Client: The site's most distinctive residue is a tyrosine at the very tip of the target chain, ringed by binder side chains. The target is a transposase family protein from Spartinivicinus, possibly just one domain.

Target sequence: MYDVDLFSKLLSLEHPWYIPAVHVDEQKRLIYIFIDFKDEAHFSCPICGESCSRYDKRTRKWRHLDTCDFKTYITAMVPRVNCSNHGCHSLMVDWANPRSRFTTSFEERVAEFSERYPIASLSRKFAISWTAVNNIVKRLAQQPNFG

Starting minibinder, 72 residues: GRSRRSRRRRRRFYRFILRIINRLREKKRRGEDDFAGFSPENLEIIYEVLLDFVEEYGEPELLELFLEAISQ

Structure prediction before any mutation:
């Protein structure tokens, strides 16, 4: 499927991650990208690096950058692993920071424009709340690239 | 069957690429900032996938439209 291949490449998605489906809602102007792990995937404890069994998978959702005039969301099956030393932990994903509801690409794009646009304008342009923009800008302003 | 799903997938991707082309044309004409995810790097990736699509389905006019839309 060409749309699956396109989004996989745009996200730089690598094994063991894959896209089983892309849903396009033409009327609502929404795109949902579904991401899962391959069954053969090897898991390591995020704390100690030891090999772990998969405990389960949980669905998480992130707002991603728009595709044209379509709001785009990532929905992924994120595995939790069971480490004999450290218990159950969710694995990190490459496209988002822990606990964030936005992809890293989305957050970086918002921060890029924060030097030229006020928070209220970014809220309208990115179609997220004023508070969400403010939190993104403050979080990323603590990094060297924002000075 | 499979041929019905293939035709539906082809039409869906074709329409999707046309939307990208039209958006790029509009942004270029108006000189507006692009808040979407179509960086130069991403446009190159779109081009590569579009080449594969055109090779399979024989839609060379779609490729020409895309190339015109990303030209200066």
């Amino acid at each position: 499927m060409y749309d699956v291949d396109l989004f996989s490449k745009l996200l730089s998605l690598e094994h063991p991650w894959y896209i089983p489906a892309v849903h396009v809602d033409e009327q609502k102007r929404l795109i949902y990208i579904f991401i899962d792990f391959k069954d053969e995937a090897h898991f390591s404890c995020p704390i100690c690096g030891e090999s772990c069994s998969r405990y389960d998978k949980r669905t998480r959702k992130w707002r991603h950058l728009d595709t044209c005039d379509f709001k785009t969301y990532i929905t992924a099956m994120v595995p939790r692993v069971n480490c004999s030393n450290h218990g159950c932990h969710s694995l990190m994903v490459d496209w988002a920071n822990p606990r964030s509801r936005f992809t890293t690409s989305f957050e970086e794009r918002v921060a890029e424009f924060s030097e030229r646009y006020p928070i209220a304008s970014l809220s309208r342009k990115f179609a997220i709340s004023w508070t969400a923009v403010n939190n993104i800008v403050k979080r990323l302003a603590q990094q060297p690239n924002f000075g | 069957g499979r041929s019905r799903r293939s035709r539906r997938r082809r039409r869906r991707f074709y329409r999707f690429i046309l939307r990208i082309i039209n958006r790029l044309r509009e942004k270029k004409r108006r000189g507006e900032d692009d808040f979407a995810g179509f960086s130069p790097e991403n446009l190159e990736i779109i081009y590569e996938v579009l080449l594969d699509f055109v090779e399979e389905y024989g839609e060379p006019e779609l490729l020409e439209l895309f190339l015109e839309a990303i030209s200066q």

How do they fit together?

Consultant: That tyrosine is the target's Tyr2. Two binder helices lie against it and the target's Leu6, Phe7 and Leu10, while the loop between them reaches the target's Phe113 and its neighbours. All structures and outcomes here are computed, with no experiment behind them. Each trial mutates the parent, meaning the best binder so far.

Client: The first trial is F16L+I17M. In the binder's first helix, Phe16 rests on the target's Leu6, Phe7 and Thr67, while Ile17 has no lasting contact. Would this hurt binding?

Consultant: No, it should help, so this becomes the parent. Leu16 only grazes the target's Phe7, Ile31 and Thr67, Met17 makes no steady contact, and the binder's Phe13 gains the target's Leu6. A smaller side chain may let the helix settle better, though this trial cannot separate the mutations.

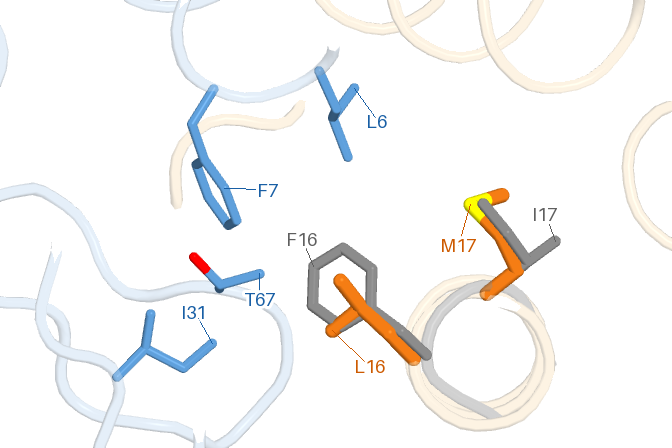
F16L+I17M near the target's Leu6, Phe7, Ile31 and Thr67, with old side chains gray, new ones orange and target residues blue. Dashes in these pictures mark polar contacts in a single prediction; the text goes by what most predictions agree on, which may be fewer bonds.

Client: On that helix, Arg15 forms a salt bridge with the target's Glu26, and Ile20 lies against its Thr67. How would binding shift with R15I+I20T?

Consultant: It would likely weaken a great deal. Ile15 loses touch, Thr20 just brushes the target's Thr67 and Cys68, and the binder shifts, also breaking its Arg19 bridge to Glu26. Lost charge pairing or lost hydrophobic packing could be responsible.

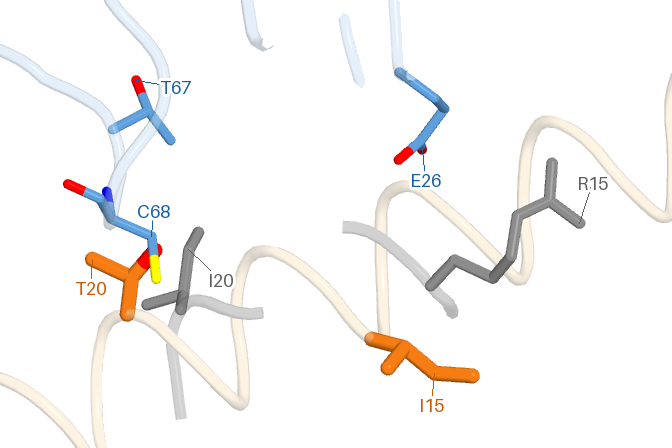
R15I+I20T with the target's Glu26, Thr67 and Cys68.

Client: How does I20L+F53A stack up against the parent? Ile20 meets the target's Thr67, and Phe53, on the second helix, sits against its Tyr2.

Consultant: Far behind, by prediction. Leu20 moves to the target's Cys68. Ala53 still touches Tyr2, but a methyl group covers much less than a ring, and the binder's Phe13 and Ile46 both lose the target's Leu6. I suspect the shrunken side chain loosens this hydrophobic cluster.

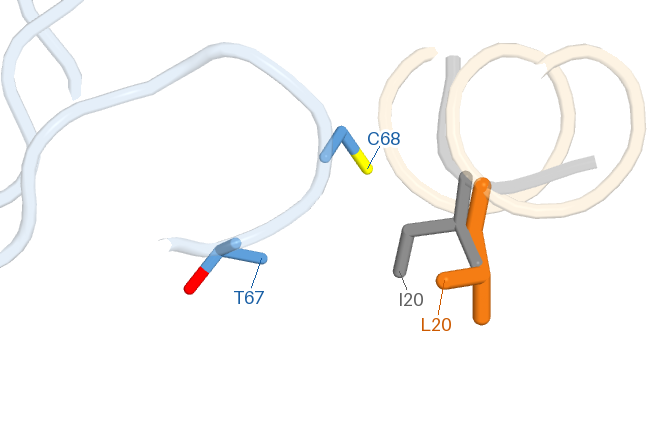
I20L beside the target's Thr67 and Cys68.

Client: The binder's Tyr57 also leans on the target's Tyr2. If Y57V were the only difference, would binding remain the same?

Consultant: Yes, it is expected to stay about the same. Val57 no longer holds Tyr2, which suggests that this contact is dispensable.

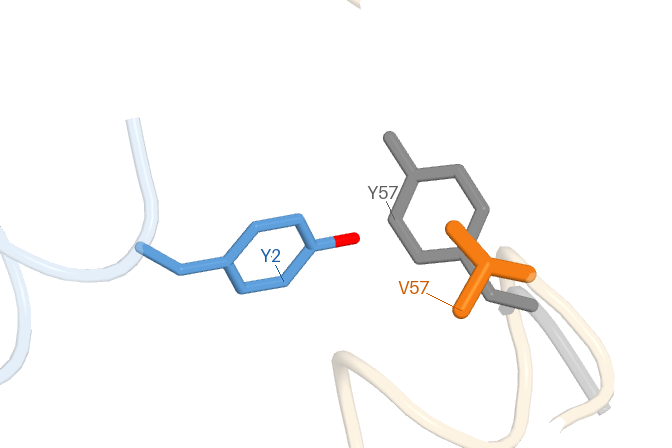
Y57V beside the target's Tyr2.

Client: The loop's Phe35 nestles among the target's Phe113, Tyr117, Lys125 and Phe126, and the second helix's Asp52 sits near its like-charged Asp5. Should I worry that F35Y+D52P might wreck binding?

Consultant: No, the prediction leaves binding about level. Tyr35 keeps most of that packing and hydrogen-bonds to the target's Lys125 and, through its backbone, Arg109. Pro52 touches the target's Tyr2. Relief from charge repulsion might offset proline's strain on a helix.

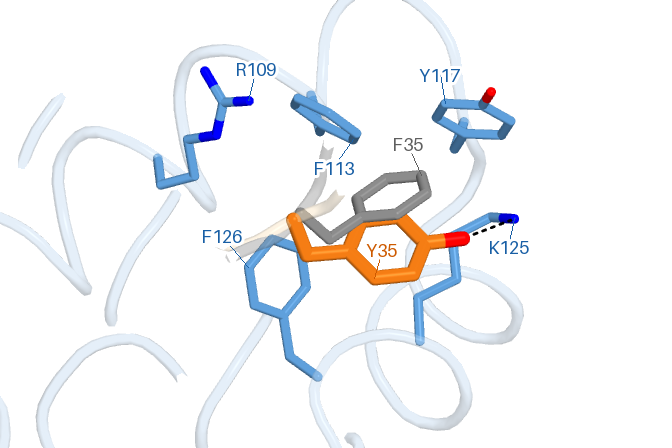
F35Y with the target's Arg109, Phe113, Tyr117, Lys125 and Phe126.

Client: Would F13A+D33F hurt? Phe13, in the first helix, covers the target's Tyr2, Asp3 and Leu6. The loop's Asp33 touches its Phe113, pairs with Arg116 and hydrogen-bonds to Tyr117.

Consultant: Yes, it's predicted to hurt badly. Ala13 retains only Tyr2, Phe33 retains only Phe113, and the binder's Ile46 comes off the target's Leu6. Removing a central ring plausibly leaves a gap, but either mutation could carry the cost.

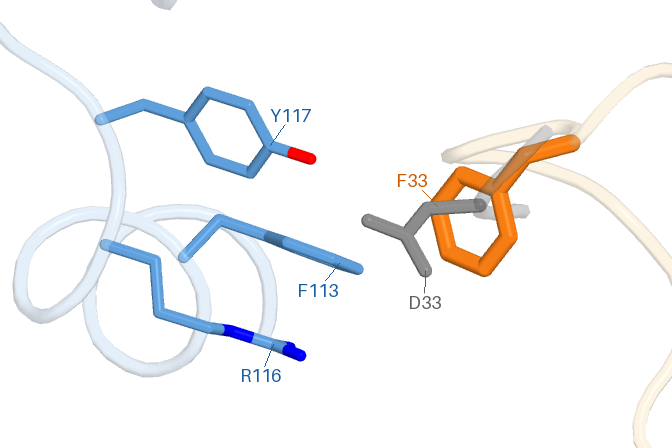
D33F with the target's Phe113, Arg116 and Tyr117.

Client: On the second helix, Ile46 contacts the target's Leu6, and Tyr57 its Tyr2. What would I46V+Y57F do to binding?

Consultant: It would probably not shift. Both new residues keep those partners, so the lost methyl and hydroxyl groups seem to matter little.

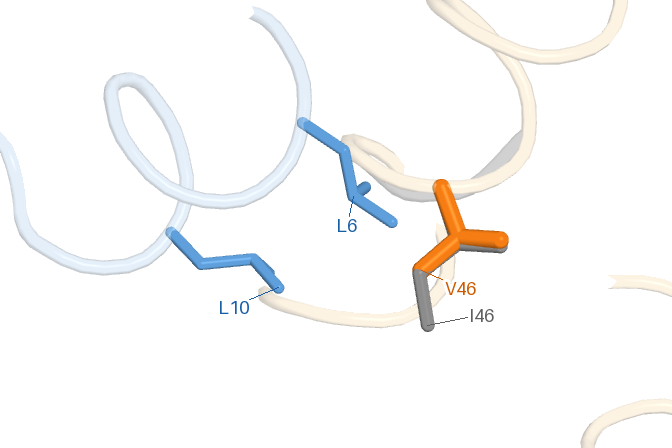
I46V with the target's Leu6 and Leu10.

Client: How does F35Y+N42Q compare with the parent? Phe35 occupies the patch around the target's Phe113, and Asn42, in the second helix, touches its Leu10.

Consultant: Roughly level in the predictions. Gln42 keeps Leu10, but this time Tyr35 has no stable contact, and the binder's Asp33 lets go too. The loop's hold may therefore count for less than it appears to.

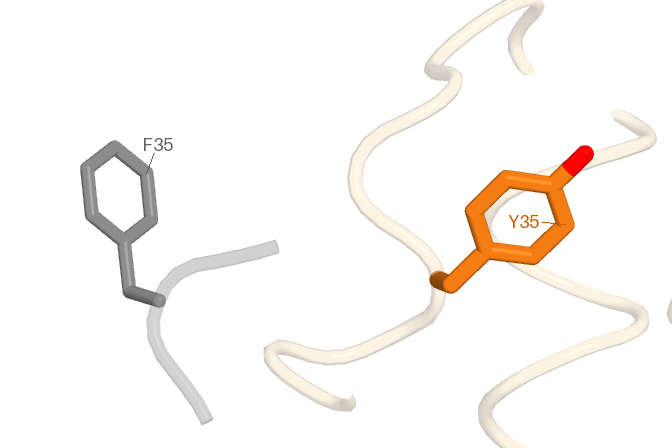
F35Y, with the old binder laid onto the new pose and no target residue close enough to draw.

Client: With only I20L+D33S changed, would binding remain the same? Ile20 lies on the target's Thr67, and Asp33 engages its Phe113, Arg116 and Tyr117.

Consultant: No, it is predicted to decrease. Leu20 again takes the target's Cys68, and Ser33 keeps only Phe113. The missing salt bridge is a tempting explanation, but the previous trial loses it without penalty, so the contacts leave the cause unsettled.

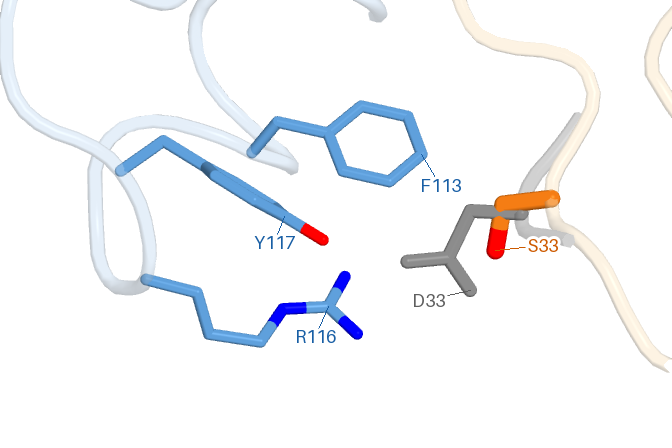
D33S with the target's Phe113, Arg116 and Tyr117.

Client: Should I be worried about L16D+F53M? Leu16 lightly touches the target's Phe7, Ile31 and Thr67, and Phe53 rests on its Tyr2.

Consultant: Yes, binding is predicted to worsen sharply. The binder shifts, with Asp16 now touching the target's Tyr2 and hydrogen-bonding to its Asp3 backbone, while Met53 makes no lasting contact. A carboxylate probably suits that oily patch poorly, and losing the ring at 53 may add to the damage.

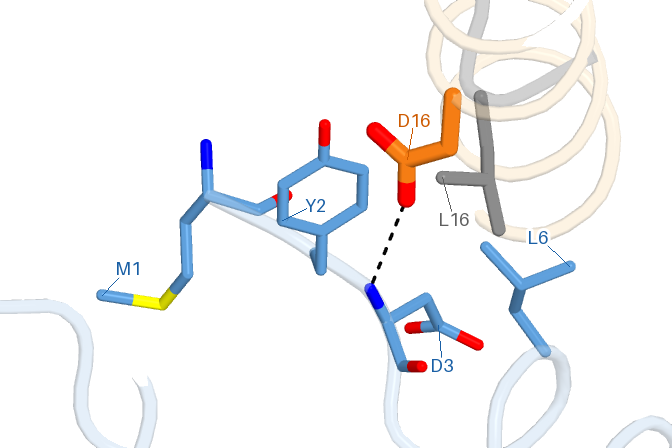
L16D with the target's Met1, Tyr2, Asp3 and Leu6, the old binder laid onto the new pose.

Client: D33K+N42Q reverses the charge that pairs with the target's Arg116 and lengthens the residue on its Leu10. Would that hurt?

Consultant: No, likely no real effect. Gln42 stays on Leu10, while Lys33 loses all steady contact, and the binder's Asp34 releases the target's Arg109. An acid at 33 thus looks optional, and the contacts don't explain why lysine fares better than serine.

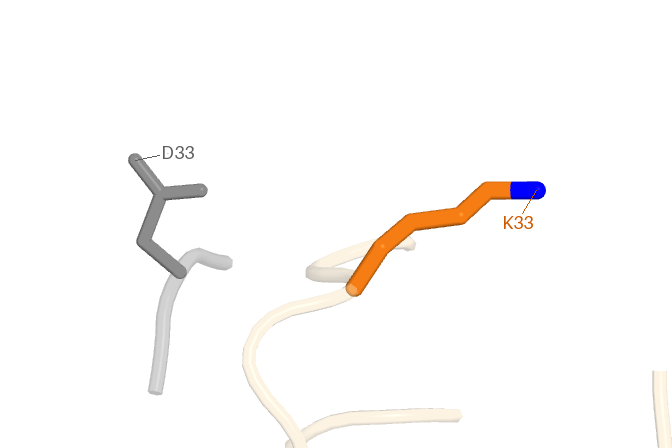
D33K, with the old binder laid onto the new pose and no target residue near enough to show.

Client: How would binding shift with F35D+V49Y? Phe35 sits among the target's Phe113, Tyr117, Lys125 and Phe126, and the second helix's Val49 meets its Tyr2 and Leu6.

Consultant: It would probably weaken greatly. Asp35 merely skims the target's Arg109, and the binder's Asp33 detaches. Tyr49 lies across the target's Asp5, Leu6 and Lys9, leaving Tyr2. Since the loop can release harmlessly, crowding at 49 is plausible, though the new charge at 35 could also be responsible.

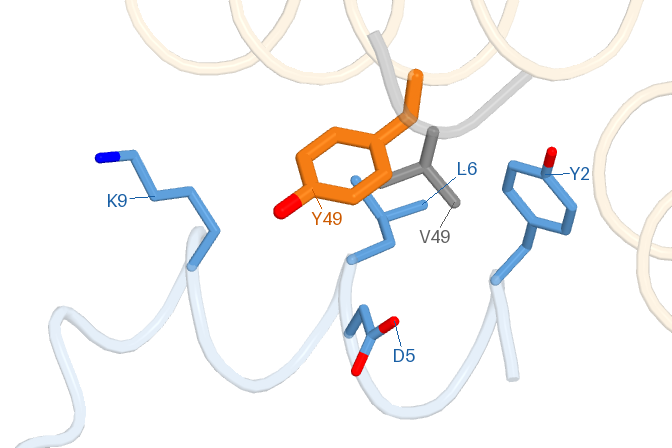
V49Y with the target's Tyr2, Asp5, Leu6 and Lys9.

Client: How does I20L alone stack up, replacing the isoleucine on the target's Thr67?

Consultant: About level, as modelled, with Leu20 on the target's Cys68. Either hydrophobic residue seems to serve. That points to F53A and D33S as the likely causes of the earlier losses alongside I20L.

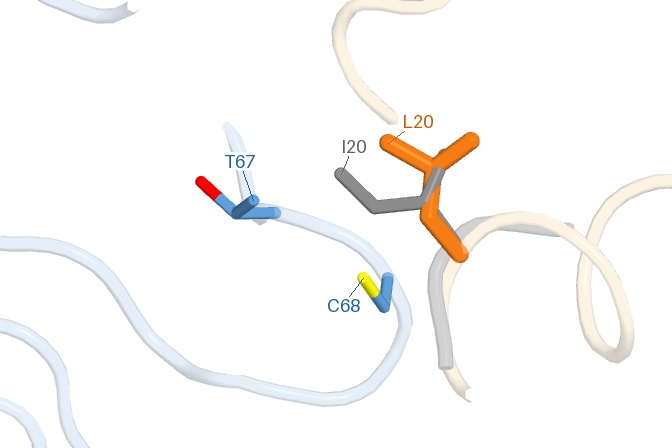
I20L alone, beside the target's Thr67 and Cys68.

Client: Arg25, in the first helix, has no steady contact with the target. If R25L were the only difference, would binding remain the same?

Consultant: No, it is predicted to increase, and this becomes the parent. Leu25 makes no steady contact either. Elsewhere, the binder's Ile20 gains the target's Cys68, Arg23 pairs with the target's Asp69, and Phe35 replaces Asp34 in bonding to the target's Arg109. The effect looks indirect, perhaps from steadying a helix crowded with positive charge.

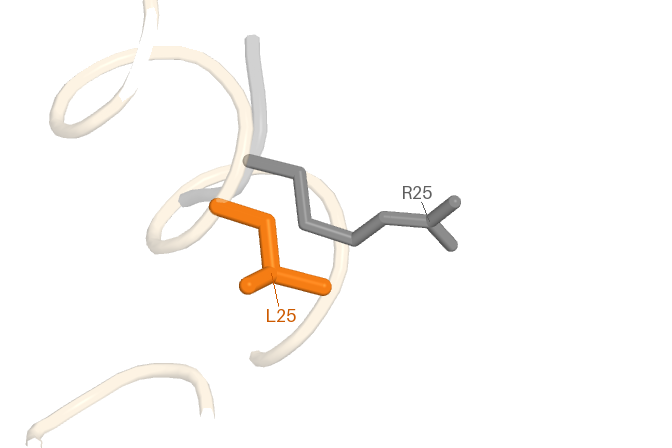
R25L, with no target residue close enough to draw.

Client: Leu16 now rests on the target's Phe7. Should I worry about L16F, which restores the original ring?

Consultant: Yes, binding is expected to worsen. Phe16 reaches the target's Phe7 and Ile31, but the binder's Phe13 loses the target's Leu6 and Arg23 loses its salt bridge. The extra bulk seems to disturb neighbouring contacts, which supports crediting leucine in the first trial.

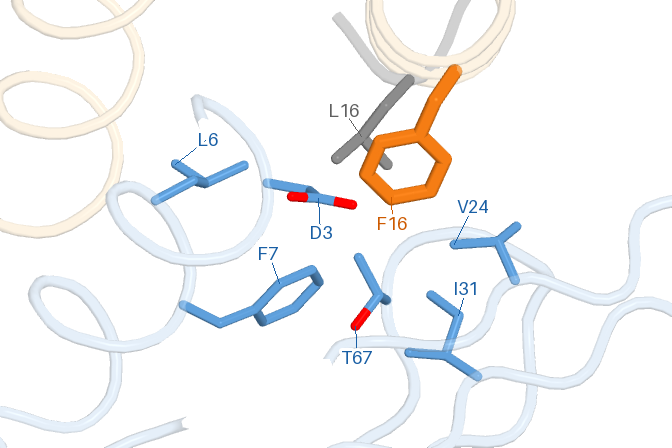
L16F with the target's Asp3, Leu6, Phe7, Val24, Ile31 and Thr67.

Client: Would R19Q+R23A hurt? These first-helix arginines pair with the target's Glu26 and Asp69 respectively. Both touch its Cys68, and Arg19 also touches its Phe70.

Consultant: No, likely no real effect. Gln19 keeps Phe70 and hydrogen-bonds to the target's Arg29, while Ala23 stays on Cys68. The binder's Asp33 detaches again. The lost salt bridges seem expendable, perhaps because water competes for them.

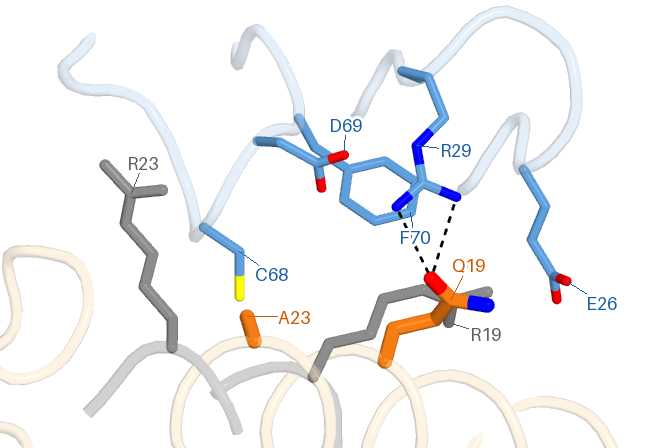
R19Q+R23A with the target's Glu26, Arg29, Cys68, Asp69 and Phe70.

Client: Which design comes out best overall?

Consultant: The one carrying F16L+I17M+R25L. It is predicted to bind far better than the start, with a confidently modelled interface.

Final sequence: GRSRRSRRRRRRFYRLMLRIINRLLEKKRRGEDDFAGFSPENLEIIYEVLLDFVEEYGEPELLELFLEAISQ

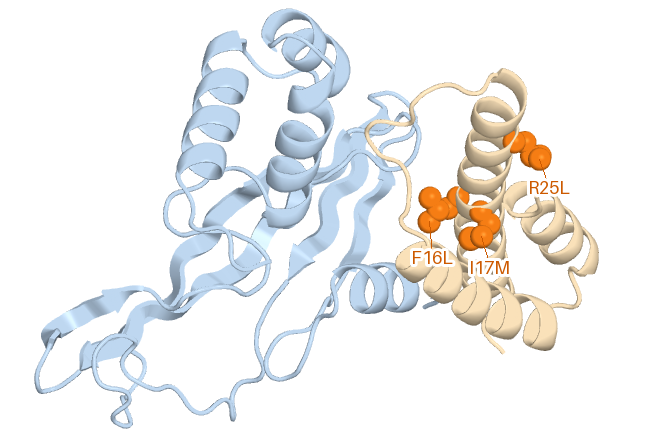
The final complex, with the target pale blue, the binder pale orange and side chains that differ from the start as orange spheres.

Client: So what does this target want from a binder?

Consultant: The predictions favor well-fitted hydrophobic cover over the target's Tyr2, Leu6 and Phe7. On the binder, that means leucine over phenylalanine at 16, isoleucine or leucine at 20, and keeping Phe13, Phe53 and a compact Val49, although the evidence for those last three comes from paired mutations. Away from the interface, they favor leucine over arginine at 25.

Binder position 57 looks permissive, 42 and 46 accept conservative swaps, and 35 takes either phenylalanine or tyrosine. The salt bridges from 19, 23 and 33 appear optional, though serine at 33 is disfavored. The predictions also caution against alanine at 13 or 53, aspartate at 16 or 35, tyrosine at 49, and giving up Arg15 and Ile20 together.